# A nanobody against a helical face of an ECF sigma factor

This site asks a binder to cover nonpolar side chains while accommodating the acidic and basic groups around them, which are costly to remove from water without a partner. It lies on a mostly helical face of the RNA polymerase sigma-24 subunit, ECF subfamily. All structures and binding changes here are computed predictions, not experimental observations.

Target sequence: MTIGLPHIQQGIHAGNEQCLAELYKLFSKRLHHFARVITRSPEVAEEIVEDVLVKLWSNRHRINEVENLTVYLYVAVKNRALNAISQKASDLIRAPFDDLDIETGQLAADPYNLLVTAEMMKRMHQAVENLPPRCKMIFKLVREDGLKHREVAEILNISLNTVDVQMAIAIKKICTELQVSKVTVKTASSRKL

Starting nanobody: EVQLQESGGGLVQAGGSLRLSCAASGSTSRIFMMGWYRQAPGKQREVVAVIHSRFGTYYVDSVKGRFTISRDNAKNTVYLQMNSLKPEDTAVYYCNVLLRGSSAPEEWGKGTLVTVSS

Numbering is sequential along each chain and follows no antibody scheme. Every mutation is made in the binder, on the working design, meaning the best so far.

## CDR2 at the target helices

Mutating arginine 54 to glycine makes the modelled interaction much weaker. In CDR2, Arg54 forms a salt bridge with target Asp51 and rests against target Val54. Glycine offers neither the charge nor the aliphatic stem, and the mutant has no reliable placement.

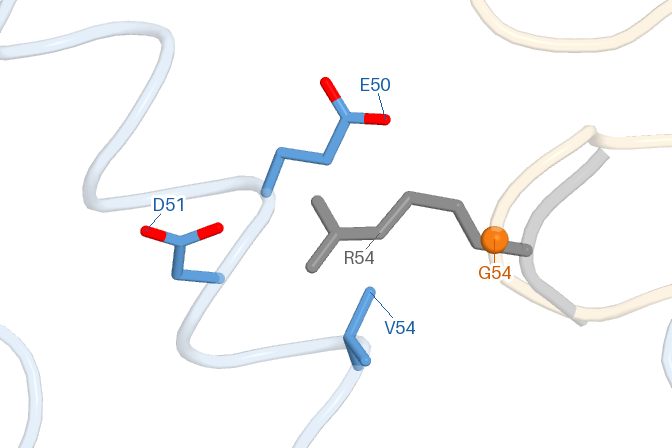
Arginine 54 to glycine near target Glu50, Asp51 and Val54, with old side chains gray, new ones orange and target residues blue. Here and below, any dashes link polar atoms that lie close in one sampled model; some don't hold up in repeat predictions, and the text doesn't count them.

Phenylalanine 55 to asparagine also weakens the modelled interaction sharply. This CDR2 ring covers target Leu20, Leu53, Val54 and Trp57. No convincing complex emerges with asparagine, whose amide probably suits that greasy patch poorly.

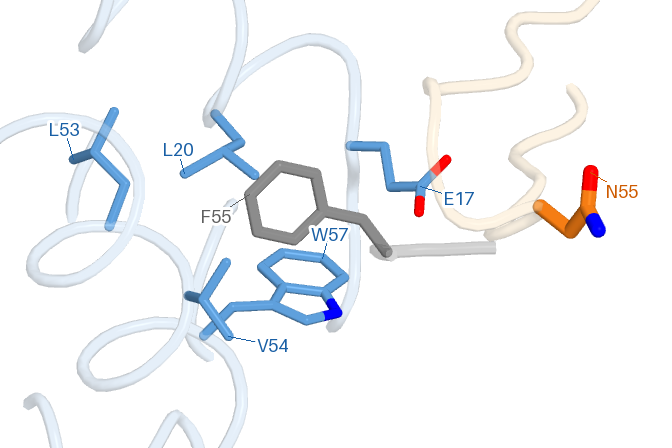
Phenylalanine 55 to asparagine, overlaid on the earlier pose, near target Leu20, Leu53, Val54 and Trp57.

With glycine 56 to tyrosine, predicted binding is far weaker. The Gly56 backbone hydrogen-bonds to target Glu17, whereas the mutant's position is uncertain. A bulky ring may crowd this turn or disfavor a backbone shape that glycine adopts easily.

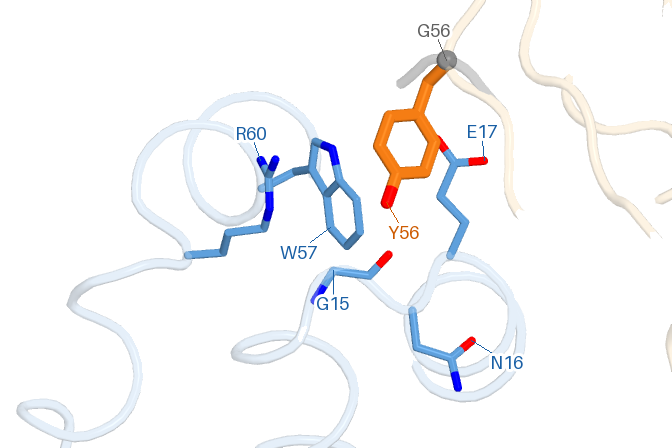
Glycine 56 to tyrosine, overlaid on the earlier pose, near target Asn16, Glu17 and Trp57.

Changing histidine 52 to phenylalanine greatly weakens the modelled interaction. His52 in CDR2 hydrogen-bonds to target Glu50. Phenylalanine keeps a ring but cannot donate that bond, which may explain why the mutant finds no dependable fit.

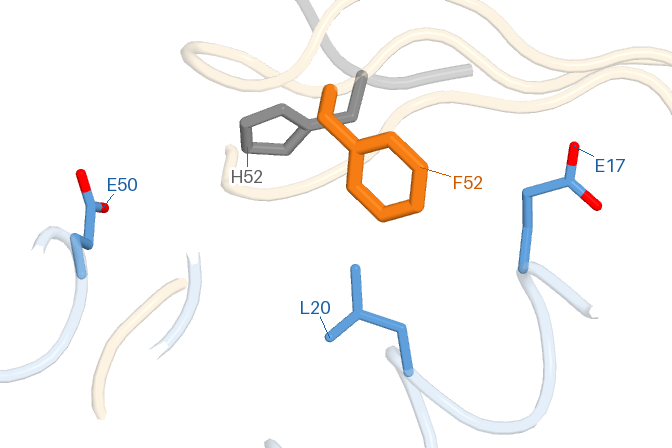
Histidine 52 to phenylalanine beside target Glu17, Leu20 and Glu50.

With phenylalanine 55 to valine, the modelled interaction gets stronger. Val55 retains target Leu20 and Trp57, gives up target Leu53 and Val54, and adds target Glu17. Elsewhere, binder Met33 gains contact with target Glu17, while binder Tyr37 stops packing against target Gln18. Set beside asparagine, this suggests that the position needs nonpolar character, and that a compact side chain seats the loop more comfortably than a ring. This mutant becomes the working design.

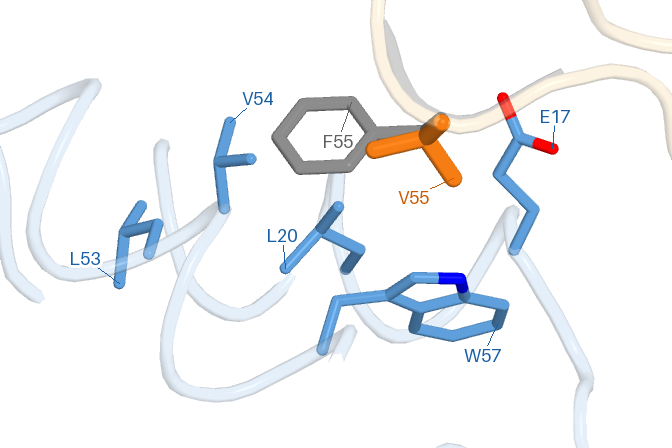
Phenylalanine 55 to valine among target Glu17, Leu20, Leu53, Val54 and Trp57.

## The polar rim

Combining arginine 30 to serine, threonine 57 to proline and tyrosine 58 to serine leaves the modelled interaction much weaker. Arg30 in CDR1 pairs with target Glu46. In CDR2, Thr57 only grazes target Glu17, while Tyr58 lies against target Asn16 and Glu17. The mutant cannot be placed reliably; lost charge, lost ring packing or proline's backbone constraint could each contribute.

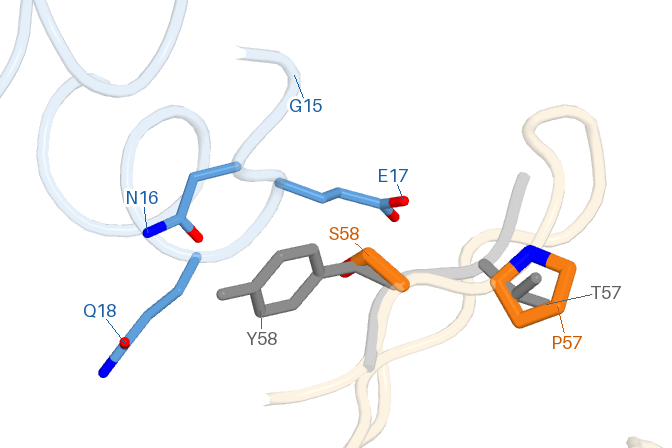
Tyrosine 58 to serine and threonine 57 to proline, overlaid on the earlier pose, near target Asn16, Glu17 and Gln18.

Arginine 54 to isoleucine, tyrosine 58 to phenylalanine and leucine 98 to lysine together weaken predicted binding. Besides altering two CDR2 contacts, they put a charge where Leu98 of CDR3 meets target Ala21, Tyr24 and Lys25. The nanobody moves to another surface: Ile54 touches target Phe97, Pro133 and Met137; Phe58 touches target Asn79, Leu82 and Asn83; and Lys98 touches target Ala89 and Ile93. These contacts say little about each mutation's effect at the original site.

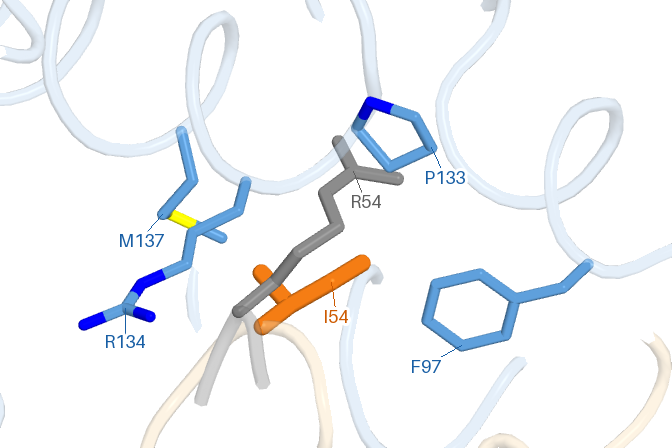
Arginine 54 to isoleucine, with the old binder overlaid on the new pose, near target Phe97, Pro133 and Met137.

For arginine 30 to threonine, serine 102 to glycine and glutamate 106 to arginine, the modelled interaction is far weaker. The mutations remove two salt bridges, from Arg30 to target Glu46 and from Glu106 in CDR3 to target Lys25. They may also loosen CDR3 at Ser102, which touches target His32 and makes backbone hydrogen bonds to target Ser28 and Lys29. No clear binding mode remains. Repulsion between Arg106 and target Lys25 is plausible but is not tested alone.

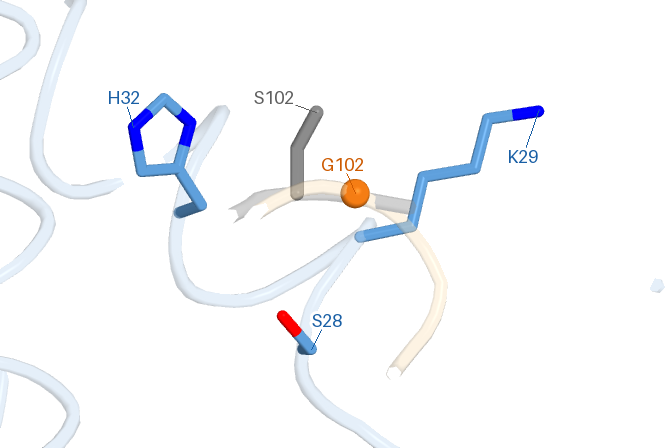
Serine 102 to glycine, overlaid on the earlier pose, near target Ser28, Lys29 and His32.

## CDR1 and CDR3 around target Tyr24

For arginine 30 to histidine, arginine 100 to leucine and serine 102 to alanine, the modelled interaction is stronger. His30 replaces the salt bridge to target Glu46 with a hydrogen bond and packing. Arg100 in CDR3 touches target Glu46 and pairs with target Glu50; Leu100 packs against both and also reaches target Tyr24 and His32. Ala102 keeps no steady contact.

Nearby, binder Phe32 gains target Leu20 and Leu53, and binder Tyr37 gains a hydrogen bond to target Gln18. Binder Met33 leaves target Glu17, and binder Gly101 loses its backbone bonds to target Tyr24 and Ser28. Broader packing may outweigh the lost polar contacts, although no single mutation can take the credit. All three join Val55 in the working design.

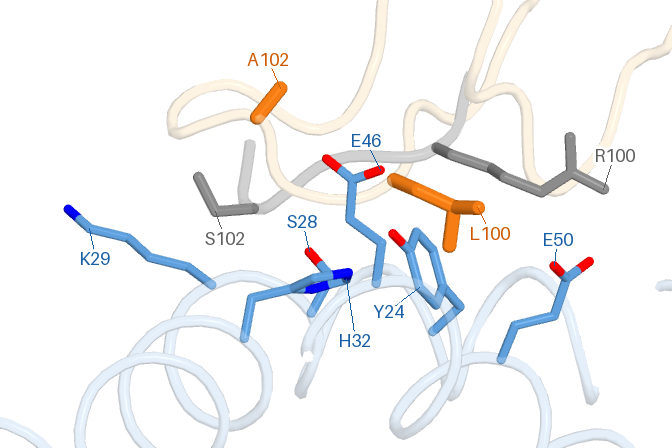
Arginine 100 to leucine and serine 102 to alanine near target Tyr24, His32, Glu46 and Glu50.

Phenylalanine 32 to arginine, leucine 100 to lysine and glycine 101 to aspartate sharply reduce predicted binding. Phe32 in CDR1 sits against target Leu20, Tyr24, Glu50 and Leu53, and the Gly101 backbone now bonds to target His32. The mutant has no trustworthy placement. Despite the nearby target acids, burying new charges where Phe32 and Leu100 pack probably costs more than ion pairing returns.

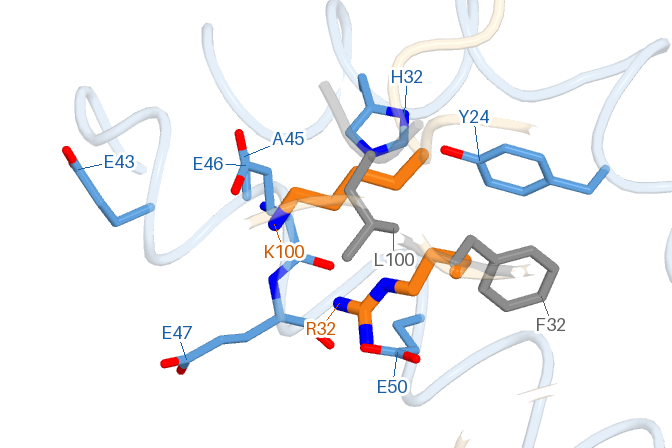
Phenylalanine 32 to arginine and leucine 100 to lysine, overlaid on the earlier pose, near target Tyr24, Glu46 and Glu50.

A mutant carrying phenylalanine 32 to tyrosine, tyrosine 58 to phenylalanine and glycine 101 to aspartate has a much weaker modelled interaction. One hydroxyl is added near target Leu20 and Leu53, and another is removed from the ring against target Asn16, Glu17 and Gln18. The new contacts are unresolved. Asp101 recurs from the previous mutant, making it a suspect, but either ring change could matter.

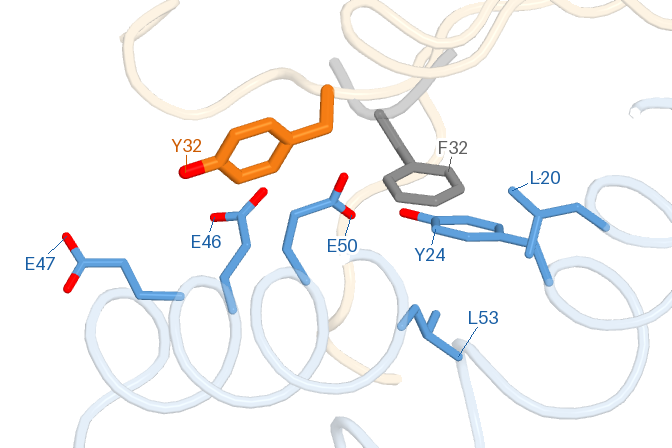
Phenylalanine 32 to tyrosine among target Leu20, Tyr24, Glu50 and Leu53.

In CDR3, leucine 98 to tyrosine, leucine 99 to valine and leucine 100 to aspartate weaken the modelled interaction greatly. All three leucines engage target Tyr24, Leu99 through a backbone hydrogen bond and the others through packing. No settled arrangement replaces this. Asp100 may repel target Glu46 and Glu50, and Tyr98 may be too large.

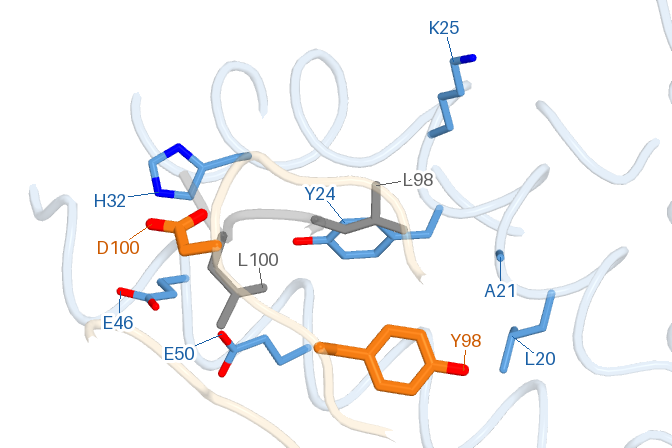
Leucine 100 to aspartate and leucine 98 to tyrosine near target Ala21, Tyr24, Glu46 and Glu50.

## The flanks near target Asn16 and the acidic helix

Tyrosine 58 to glutamine makes predicted binding far weaker. The ring's packing against target Asn16, Glu17 and Gln18 gives way to a hydrogen bond with target Arg60, and binder Gly101 loses its bond to target His32. A broad aromatic face seems more useful here than a flexible amide.

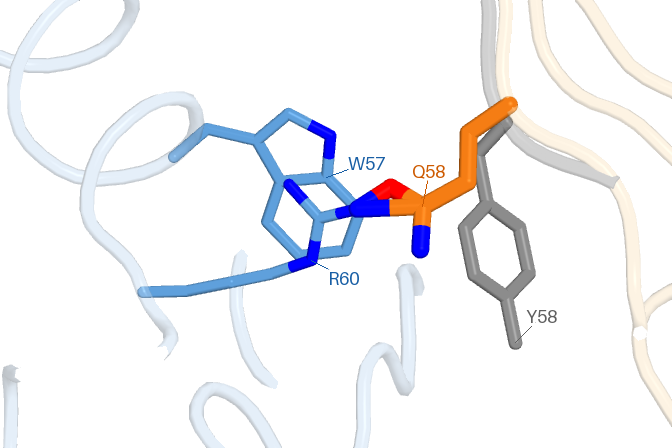
Tyrosine 58 to glutamine, with the old binder overlaid on the new pose, near target Trp57 and Arg60.

After tyrosine 58 to glutamate, leucine 100 to arginine and glycine 101 to serine, the modelled interaction is much weaker. An acid replaces the ring beside target Glu17, CDR3 changes where it meets target His32, and the binder's placement becomes uncertain. Earlier designs accommodate Arg100, so suspicion falls more on Glu58 or Ser101, though the effects cannot be separated.

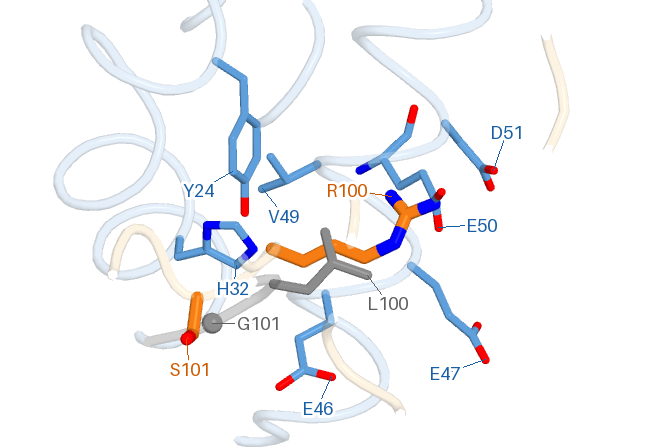
Leucine 100 to arginine and glycine 101 to serine, overlaid on the earlier pose, near target Tyr24, His32 and Glu50.

Arginine 54 to glycine, repeated on the current working design, again weakens the modelled interaction severely. Without the salt bridge to target Asp51 and the contact with target Val54, no credible complex is predicted. The intervening mutations apparently do not make this anchor dispensable.

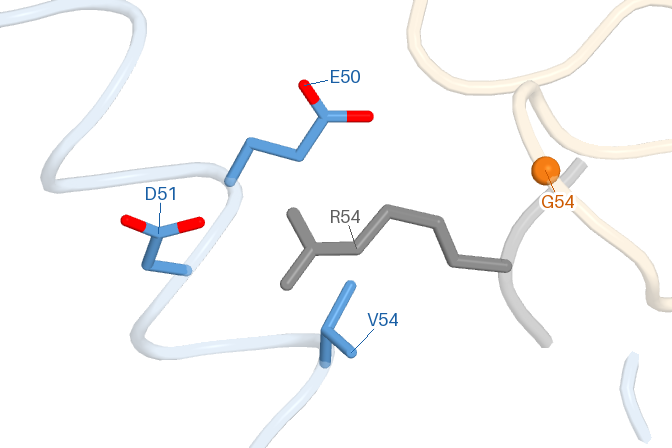
Arginine 54 to glycine, overlaid on the earlier pose, near target Glu50, Asp51 and Val54.

Histidine 30 to asparagine, threonine 57 to tyrosine and glycine 101 to phenylalanine bring a large drop in predicted binding. His30 bonds to and packs against target Glu46, Thr57 brushes target Glu17, and Gly101 brings its backbone to target His32. The new rings may crowd the loops, but without a reliable structure the cause stays open.

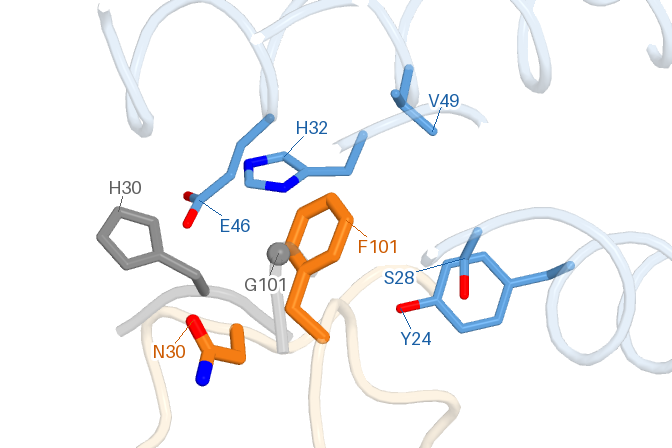
Glycine 101 to phenylalanine and histidine 30 to asparagine near target Tyr24, His32 and Glu46.

With leucine 100 to serine, the modelled interaction gets far weaker. Leucine spans target Tyr24, His32, Glu46 and Glu50, of which serine reaches only Glu46. Binder His30 also loses its packing on that residue. This isolated change suggests that position 100 needs enough bulk to bridge the target helices.

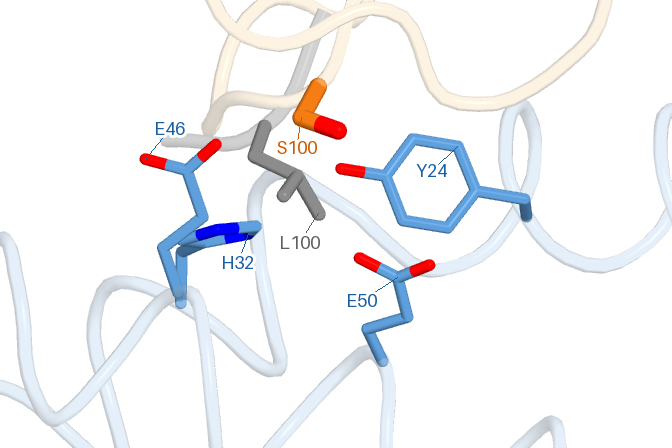
Leucine 100 to serine among target Tyr24, His32, Glu46 and Glu50.

## The whole interface

The best design carries arginine 30 to histidine, phenylalanine 55 to valine, arginine 100 to leucine and serine 102 to alanine. Its modelled interaction is far stronger than the starting nanobody's, and its interface is predicted with confidence.

Final sequence: EVQLQESGGGLVQAGGSLRLSCAASGSTSHIFMMGWYRQAPGKQREVVAVIHSRVGTYYVDSVKGRFTISRDNAKNTVYLQMNSLKPEDTAVYYCNVLLLGASAPEEWGKGTLVTVSS

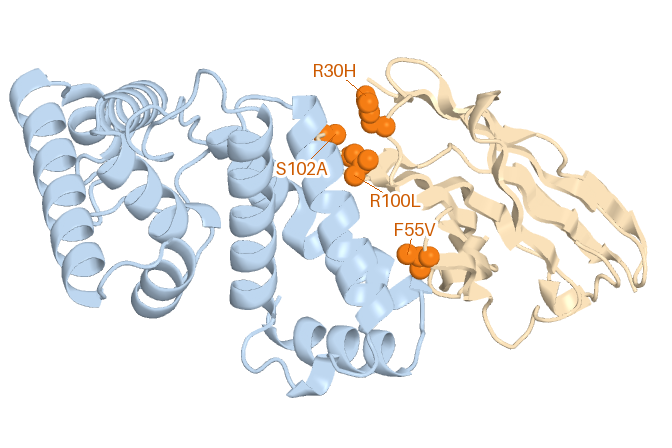
The final complex, with the target pale blue, the binder pale orange and side chains that differ from the start as orange spheres.

The predictions favor a nonpolar center on the binder: Phe32, Leu98 and Leu100 around target Tyr24, and compact Val55 against target Leu20 and Trp57. At the edge, they favor aromatic Tyr58 over target Asn16 to Gln18. They also favor polar partners for the target's charges: binder Arg54 for Asp51, binder His52 for Glu50 and, on less direct evidence, binder His30 for Glu46 and binder Glu106 for Lys25.

Single mutants argue against stripping the side chain from binder position 54, removing the hydrogen bond at 52, adding bulk at Gly56, or putting smaller polar residues at 55, 58 or 100. Combined mutants suggest, less firmly, keeping Gly101 and avoiding charge at 32 and 98 or an acid at 100.